# A Small Helical Binder on a PqqD-Family Protein: A Study in Side-Chain Replacement

The target was a PqqD family protein of the HPr-rel-A system from *Nitrosomonas*; the sequence shown may be one domain of it. The binder was a minibinder of 84 residues. Every structure and every binding outcome described here was computed, and none was measured.

Target sequence: MIWVNNLISGFDGIYWYPNSSLLRIEEWDGEFTVFQPESGKTHFLNEMGLRILTVLDRSPATLEAICQELSAYFSLQLDAQFPGQIIRTLQRYEALGLITRVKENE

Starting design: KEIEKELTEEEIKELLNKNGIDYDEVLKKLNPDNPDFDKNSAKLLRKLKKLILKDLGLDDDSIEDMELWREDGKIHAKIFIAEP

Predicted starting complex, target first:
Amino acid sequence: MIWVNNLISGFDGIYWYPNSSLLRIEEWDGEFTVFQPESGKTHFLNEMGLRILTVLDRSPATLEAICQELSAYFSLQLDAQFPGQIIRTLQRYEALGLITRVKENE
Amino acid sequence: KEIEKELTEEEIKELLNKNGIDYDEVLKKLNPDNPDFDKNSAKLLRKLKKLILKDLGLDDDSIEDMELWREDGKIHAKIFIAEP
């Protein structure tokens, strides 16, 4: 996987989990409103963000697996820019407390 | 890099009043202690998001997120604006 060497290599062995706290998500007109009880904040996710959370809710996943799932879902080419966009989203969601990372033994 | 904008309580009050939205009803939907978050809550808060974006001259594609919360009996809104 050639595009993974520079962007994804820092995430080897890291699995992303949805936060164990219950998020309350309501869909309206193709957009998603998320209430996070721990912070008391409401967030507004786009379809990419919701798809990431949906993937993680089914099974914790590596960055590579998330990229593959989203590429398939949105019918996008996997190139060097796509993982970077997903990394920024994952980092923002982690900072917001929506997801967490766990390092697995490799 | 992202840019943050935060609206003042007065700006939010004026916006809600202009659009016939009850300030206290929004506060109720943002209650962190016992949130019965449902479709009506999401609809009201999404309406507020759209009004804020319109007031700022922004569209949904130009932001990374908007945070709405309640603190000390006041509605707070912060917008994270995406770099192009």

The modelled starting design met the target through three neighbouring segments. A loop placed the binder's Pro35 and Phe37 near the target's Phe35, with Phe37 also reaching Arg24, Glu26 and Thr33. The third helix followed, its Lys39, Arg46 and Lys49 facing the target's acidic Glu26 and Glu31, while Ala42, Lys43 and Leu45 rested on the strands. Finally, the binder's second strand, residues 64 to 69, ran beside the target's strand around Lys41 to Phe44, and Glu64 paired with Arg92 on a target helix. Each mutant below was compared with the working design, meaning the best design up to that point.

## The Second Strand and the Head of the Third Helix

For the Asp65 to Glu mutant, the interface with the target was predicted to bind better. Asp65, on the second strand, had hydrogen-bonded to the target's His43 and to the backbone of Phe44. Glu65 kept the His43 bond, gave up the other, touched Leu45 and formed a salt bridge with Arg92. The longer acid probably gained from reaching that positive charge. Glu65 was carried forward.

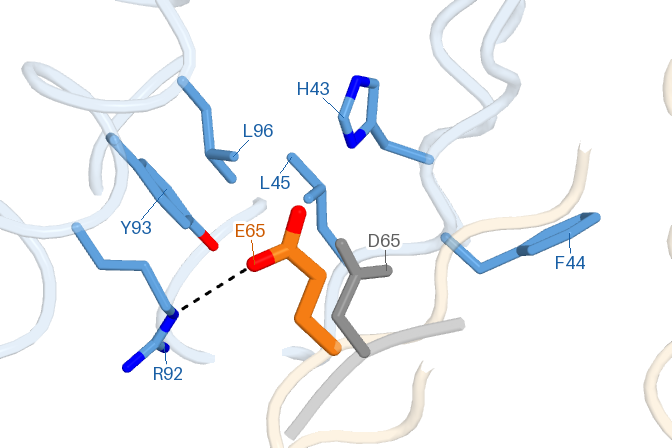
Asp65 to Glu, with the old side chain in gray, the new one in orange and target residues, including His43, Leu45 and Arg92, in blue. Here and below, any dashes link polar atoms that lie close in one sampled model; the text goes by what most predictions agree on, which may be fewer bonds.

With Lys39 to Thr in place, predicted binding fell. Lys39, at the head of the third helix, had formed a salt bridge with the target's Glu26 and a hydrogen bond to the backbone of Glu27. Thr39 retained only a hydrogen bond to Glu26. A new salt bridge between the binder's Glu2 and the target's Arg92 did not rescue the prediction. The likely cost was the lost positive charge beside an acid. Lys39 stayed.

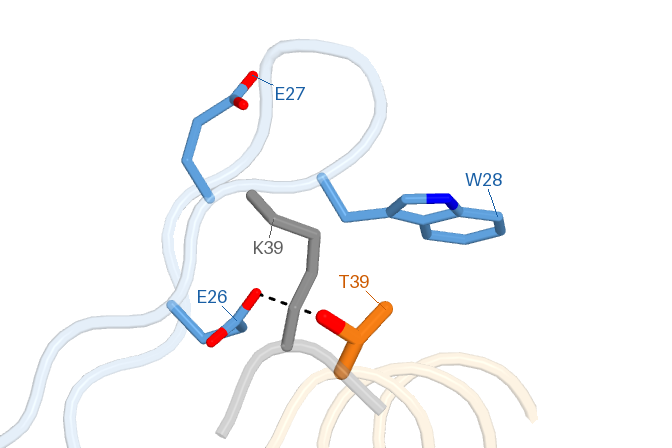
Lys39 to Thr, beside the target's Glu26, Glu27 and Trp28.

The predicted affinity conferred by Leu68 to Val trailed that of the working design. On the second strand, both side chains lay against the target's Phe44, and both residues kept the backbone pairing with Thr42. Nearby, Glu64 lost its backbone bond to the target's Asn46, and Glu65 lost touch with Leu45. Valine is smaller, and may have covered Phe44 less fully. Leu68 was retained.

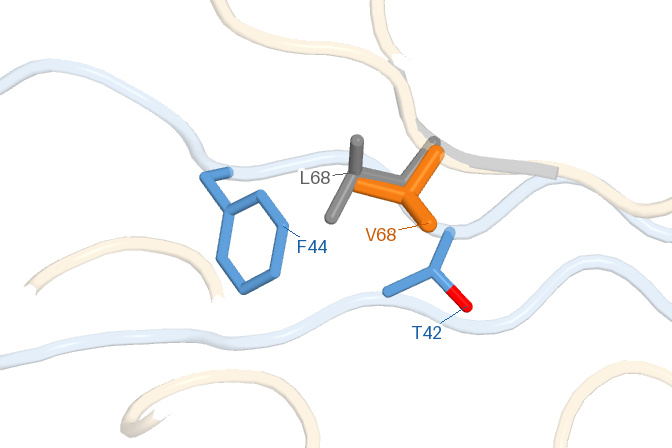
Leu68 to Val, against the target's Thr42 and Phe44.

## The Loop and the Helix It Leads Into

Next to the working design, the Pro32 to Glu mutant was predicted to bind the target worse. This loop residue made only glancing contact with the target's Phe35, Pro37 and Gly40, and the replacement did the same. Glu2 again gained a salt bridge with the target's Arg92. The contacts do not account for the loss, and Pro32 was kept.

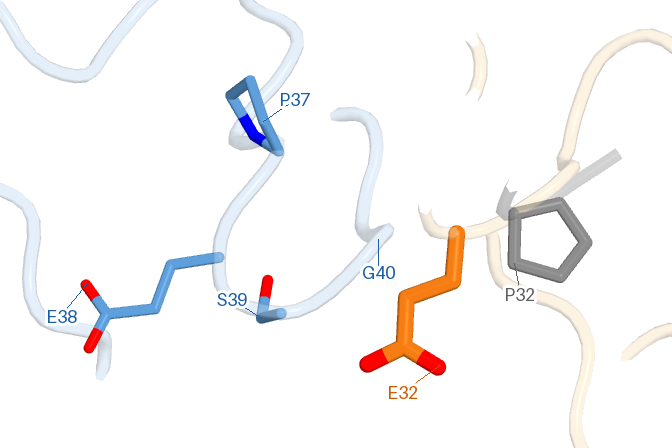
Pro32 to Glu, near the target's Pro37, Glu38, Ser39 and Gly40.

The Phe37 to Trp mutant was compared with the working design, and its predicted binding was judged equivalent. Both aromatic rings, set in the loop, sat against the target's Arg24, Glu26, Thr33 and Phe35. In the mutant, the backbone of residue 37 also bonded to Arg24, whereas the neighbouring Lys39 lost its salt bridge with Glu26 and its bond to the Glu27 backbone. Retaining a large aromatic side chain may explain the tolerance. Phe37 remained in the working design.

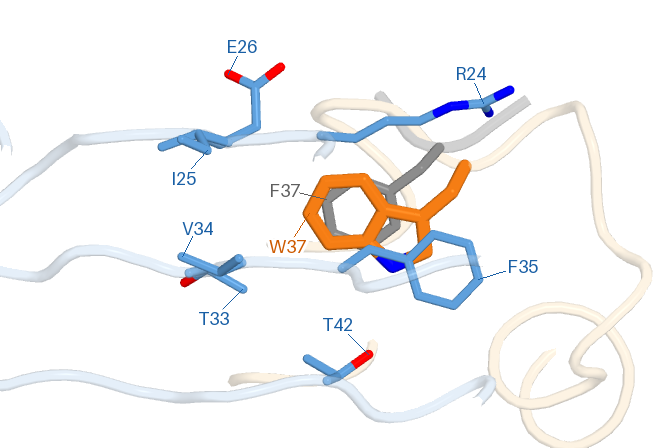
Phe37 to Trp, among the target's Arg24, Glu26, Thr33 and Phe35.

For binding to the target, the paired replacement of Lys39 to Arg and Leu45 to Met was predicted to be detrimental. Both sites lie on the third helix. Arg39 rested on the target's Trp28 but made neither of the polar contacts Lys39 had made with Glu26 and Glu27. Met45 still touched Thr42 and Phe44, as Leu45 had. The lost charge pairing is a plausible reason, but the pair cannot show which replacement was responsible. Neither was adopted.

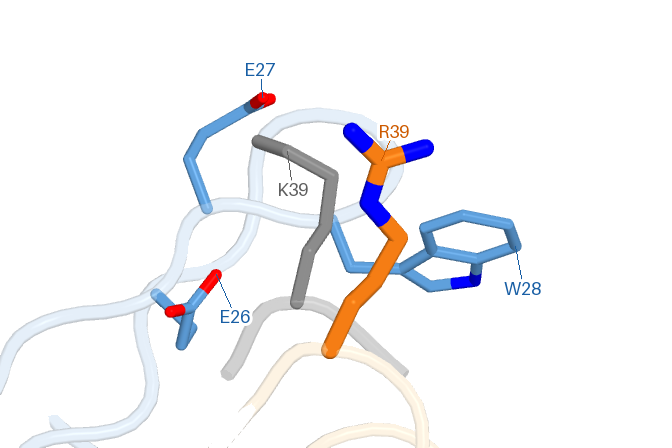
The Lys39 to Arg half of the pair, beside the target's Glu26, Glu27 and Trp28.

## The Turn Before the Strand and the Face of the Helix

For the Ile63 to Val mutant, the interface was predicted to bind the target no differently. Ile63 sits in the loop before the second strand, where it only grazed the target's Asn46, and Val63 did likewise. Glu65 lost its contact with the target's Leu45, without a predicted penalty. A small trim to a nonpolar side chain at the margin would be expected to matter little. Ile63 was left in place.

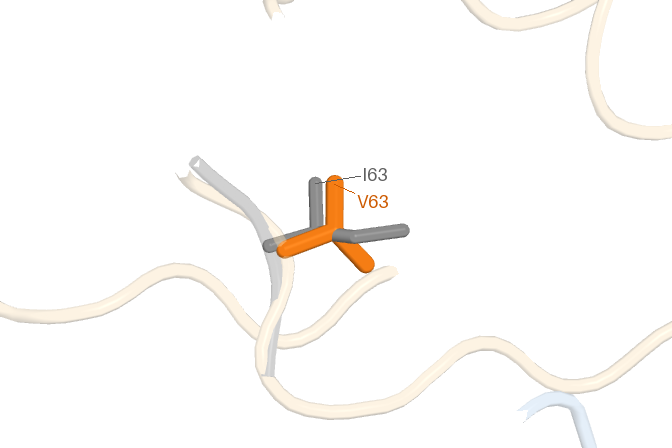
Ile63 to Val, at a site with no target residue close enough to be drawn.

With Ala42 to Ser in place, predicted binding fell. From the third helix, Ala42 had nestled against the target's Glu26 and Thr33; Ser42 instead hydrogen-bonded to Thr33. Around it, Lys39 lost its salt bridge with Glu26 and its bond to the Glu27 backbone, and Arg46 lost its bond to the Trp28 backbone. The added polar group may suit this close, largely nonpolar contact poorly. Ala42 was kept.

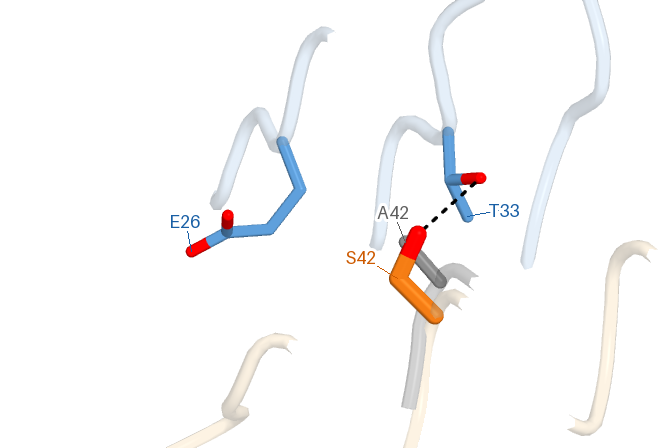
Ala42 to Ser, facing the target's Glu26 and Thr33.

The predicted affinity conferred by Lys43 to Gln together with Leu45 to Ala trailed that of the working design. On the third helix, Gln43 still covered the target's Trp28, as Lys43 had. Ala45, however, merely brushed Thr33 and Phe44, where Leu45 had rested firmly on Thr42 and Phe44. Phe37 also lost its contacts with Arg24, Glu26 and Thr33. The reduced nonpolar bulk at position 45 is a reasonable suspect, though the two changes were not separated. Both were dropped.

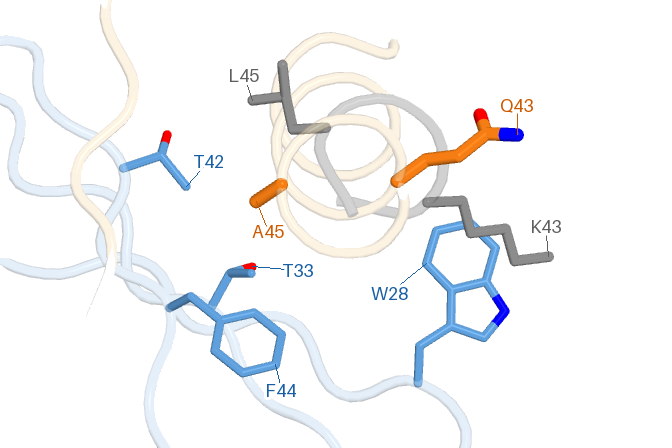
Lys43 to Gln and Leu45 to Ala, near the target's Trp28, Thr33, Thr42 and Phe44.

## From the Loop to the Second and Third Strands

Next to the working design, the Asp36 to Asn mutant was predicted to bind the target equally well. Neither side chain, out in the loop, held a steady contact with the target. Removing a charge that engages nothing would be expected to have little effect. Asp36 stayed.

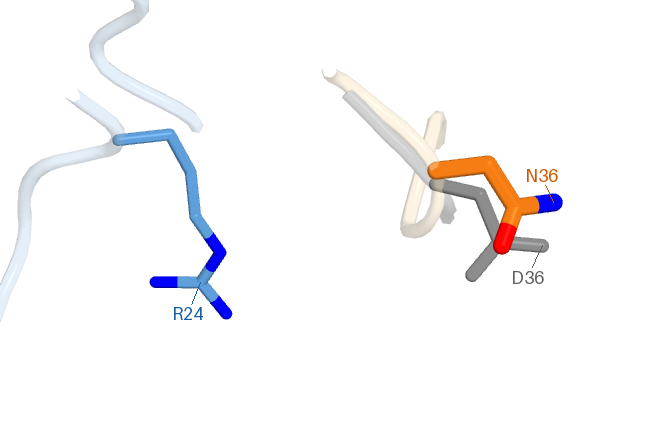
Asp36 to Asn, with the target's Arg24 as the nearest landmark.

The Glu65 to Lys mutant was compared with the working design, and its predicted binding was judged far worse. Glu65 had hydrogen-bonded to the target's His43, touched Leu45 and formed a salt bridge with Arg92. For Lys65 the model settled on no reliable arrangement, so no new contacts can be described. Placing a positive charge where an acid had met Arg92 probably introduced repulsion. Glu65 was retained.

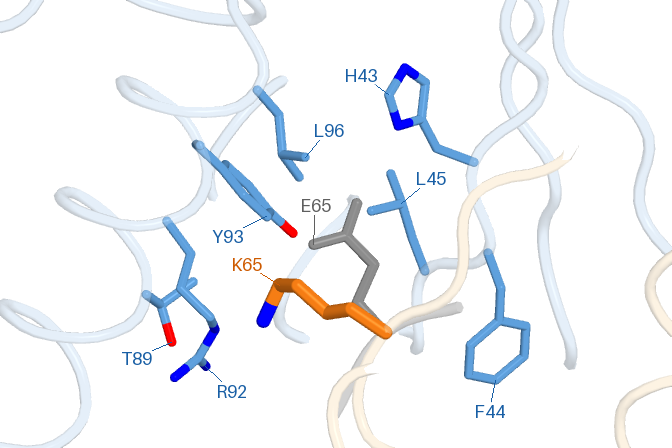
Glu65 to Lys, in the setting of the target's His43, Leu45, Thr89 and Arg92.

For binding to the target, Phe80 to Tyr was predicted to be neutral. Phe80, on the binder's third strand, lay against the target's Arg92, and Tyr80 did the same. The shared aromatic ring probably matters more here than the added hydroxyl. Phe80 was kept.

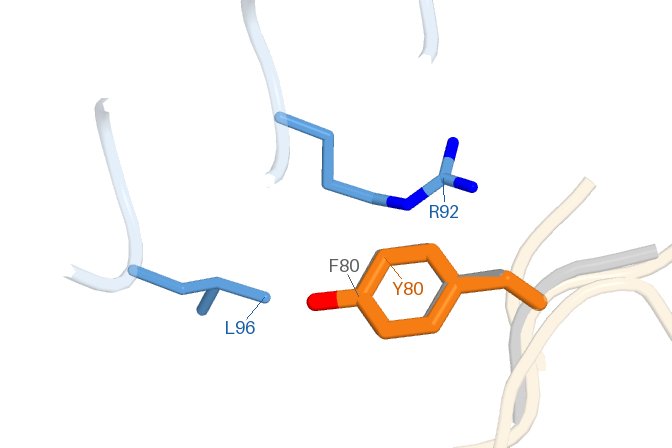
Phe80 to Tyr, beside the target's Arg92 and Leu96.

For the Glu67 to Thr mutant, the interface with the target was predicted to bind better. Glu67, on the second strand, had formed a salt bridge with the target's Lys41 and touched His43. Thr67 gave up the salt bridge but rested on both residues and hydrogen-bonded to His43. Elsewhere, Arg46 lost its bond to the Trp28 backbone and Glu64 its backbone bond to Asn46. A compact side chain, partly polar and partly nonpolar, may suit this spot better than a charged one. Thr67 joined Glu65 in the working design.

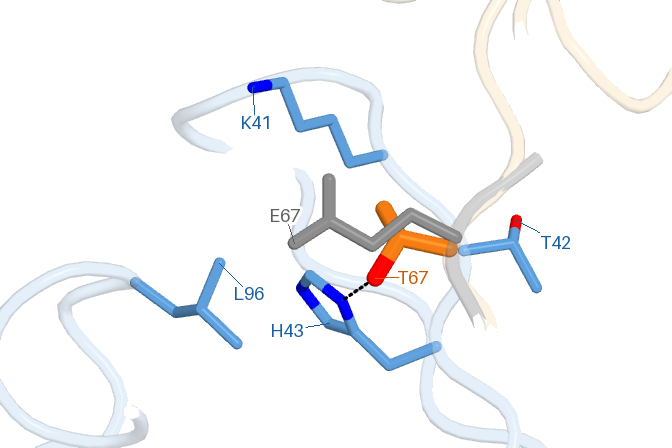
Glu67 to Thr, near the target's Lys41, Thr42, His43 and Leu96.

## Position 39, the Loop and the Outlying Sites

With Lys39 to Arg in place, this time alone, predicted binding stayed level. Arg39 reproduced every contact of Lys39: it lay on the target's Glu26 and Trp28, formed a salt bridge with Glu26 and bonded to the backbone of Glu27. The conserved positive charge plausibly explains the match. The result casts some suspicion on Met45 in the earlier pair, although the surrounding design had since changed. Lys39 remained.

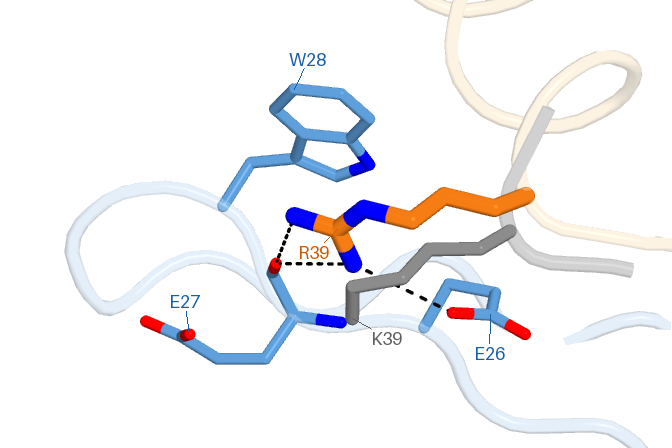
Lys39 to Arg as a single replacement, with the target's Glu26, Glu27 and Trp28.

The predicted affinity conferred by Asp38 to Asn together with Glu65 to Asp exceeded that of the working design. In the loop, residue 38 only skimmed the target's Glu26 in either form. On the strand, Asp65 kept the contacts of Glu65 with Leu45 and Arg92, including the salt bridge. Nearby, Glu64 gained a hydrogen bond to the target's Thr89, and Thr67 reached Leu96. Removing a negative charge near Glu26 may have helped, but the gain cannot be assigned to either replacement. Both were carried forward, returning position 65 to its original residue.

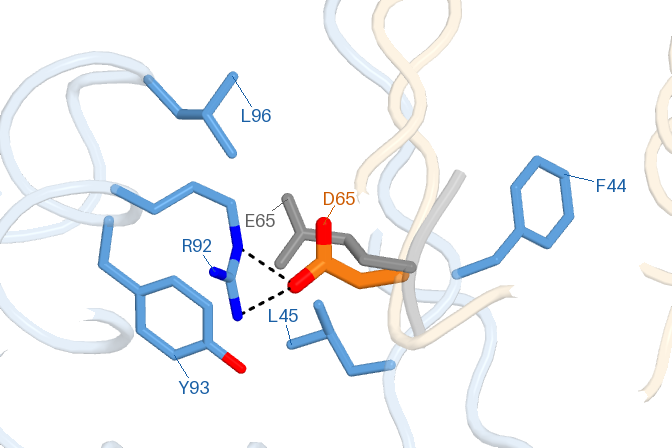
Glu65 to Asp, near the target's Phe44, Leu45, Arg92 and Leu96.

Next to the working design, the mutant combining Glu2 to Ile and Lys50 to Arg was predicted to bind the target far worse. Glu2, on the first strand, had held no steady target contact, and Ile2 just grazed Arg88. Residue 50, on the third helix, touched nothing on the target in either form. Yet Lys43 lost Trp28, Glu64 lost its salt bridge with Arg92, and Thr67 lost Leu96. These losses fit the outcome, but how the replacements caused them is unclear. Both were discarded.

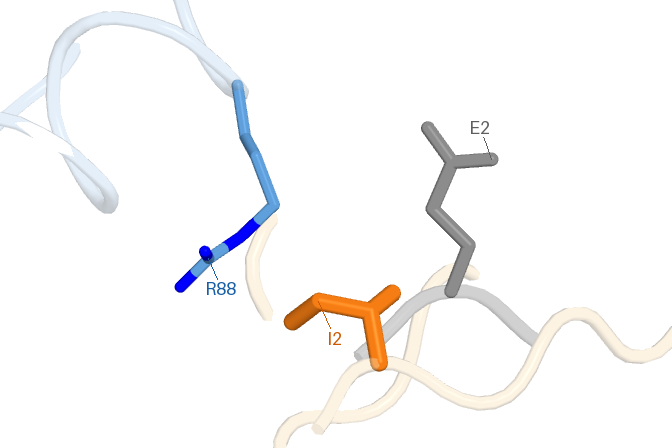
Glu2 to Ile near the target's Arg88, with the earlier binder laid onto the new pose.

The Lys39 to Arg mutant was compared with the newer working design, and its predicted binding was again judged equivalent. Arg39 once more matched Lys39 contact for contact at the target's Glu26, Glu27 and Trp28. Either basic side chain appears able to serve the acid here. Lys39 was left unchanged.

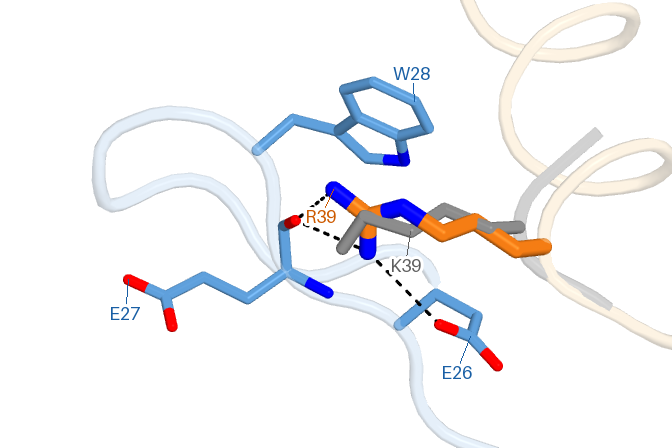
Lys39 to Arg in the later design, beside the target's Glu26, Glu27 and Trp28.

The best design was therefore the one carrying Asn38, Asp65 and Thr67. It differed from the start only at positions 38 and 67, and was predicted to bind far better.

Final design: KEIEKELTEEEIKELLNKNGIDYDEVLKKLNPDNPDFNKNSAKLLRKLKKLILKDLGLDDDSIEDMTLWREDGKIHAKIFIAEP

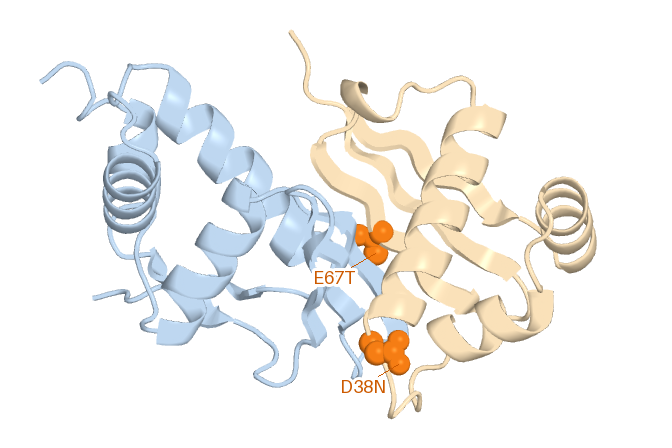
The whole final complex, with the target in pale blue, the binder in pale orange and the side chains that differ from the start as orange spheres.

## What This Target Wants from a Binder

The predictions favor a basic residue at binder position 39, facing the target's Glu26: Lys and Arg performed alike as single replacements, while Thr did worse. Position 37 calls for a large aromatic side chain, either Phe or Trp. Position 42 favors small, nonpolar Ala over Ser, and position 68 favors Leu over the smaller Val. Leu45 also seems worth keeping, though its replacements were tested only in pairs.

On the second strand, position 65 needs an acid near the target's Arg92, and Lys should be avoided there. The choice between Asp and Glu remains open, because each was favored in a different setting and Asp returned alongside Asn38. At position 67, Thr was favored over Glu, so a compact, hydroxyl-bearing side chain suits the target's Lys41 and His43. Arg46, Lys49 and Glu64 also make charged contacts in the final model, but were never varied.

Gentle replacements at positions 36, 63 and 80 were tolerated. Pro32 is best left alone, for reasons the contacts do not reveal, and the combination of Ile2 and Arg50 is best avoided. A new salt bridge is no guarantee of improvement: the one between the binder's Glu2 and the target's Arg92 appeared in several mutants predicted to be weaker.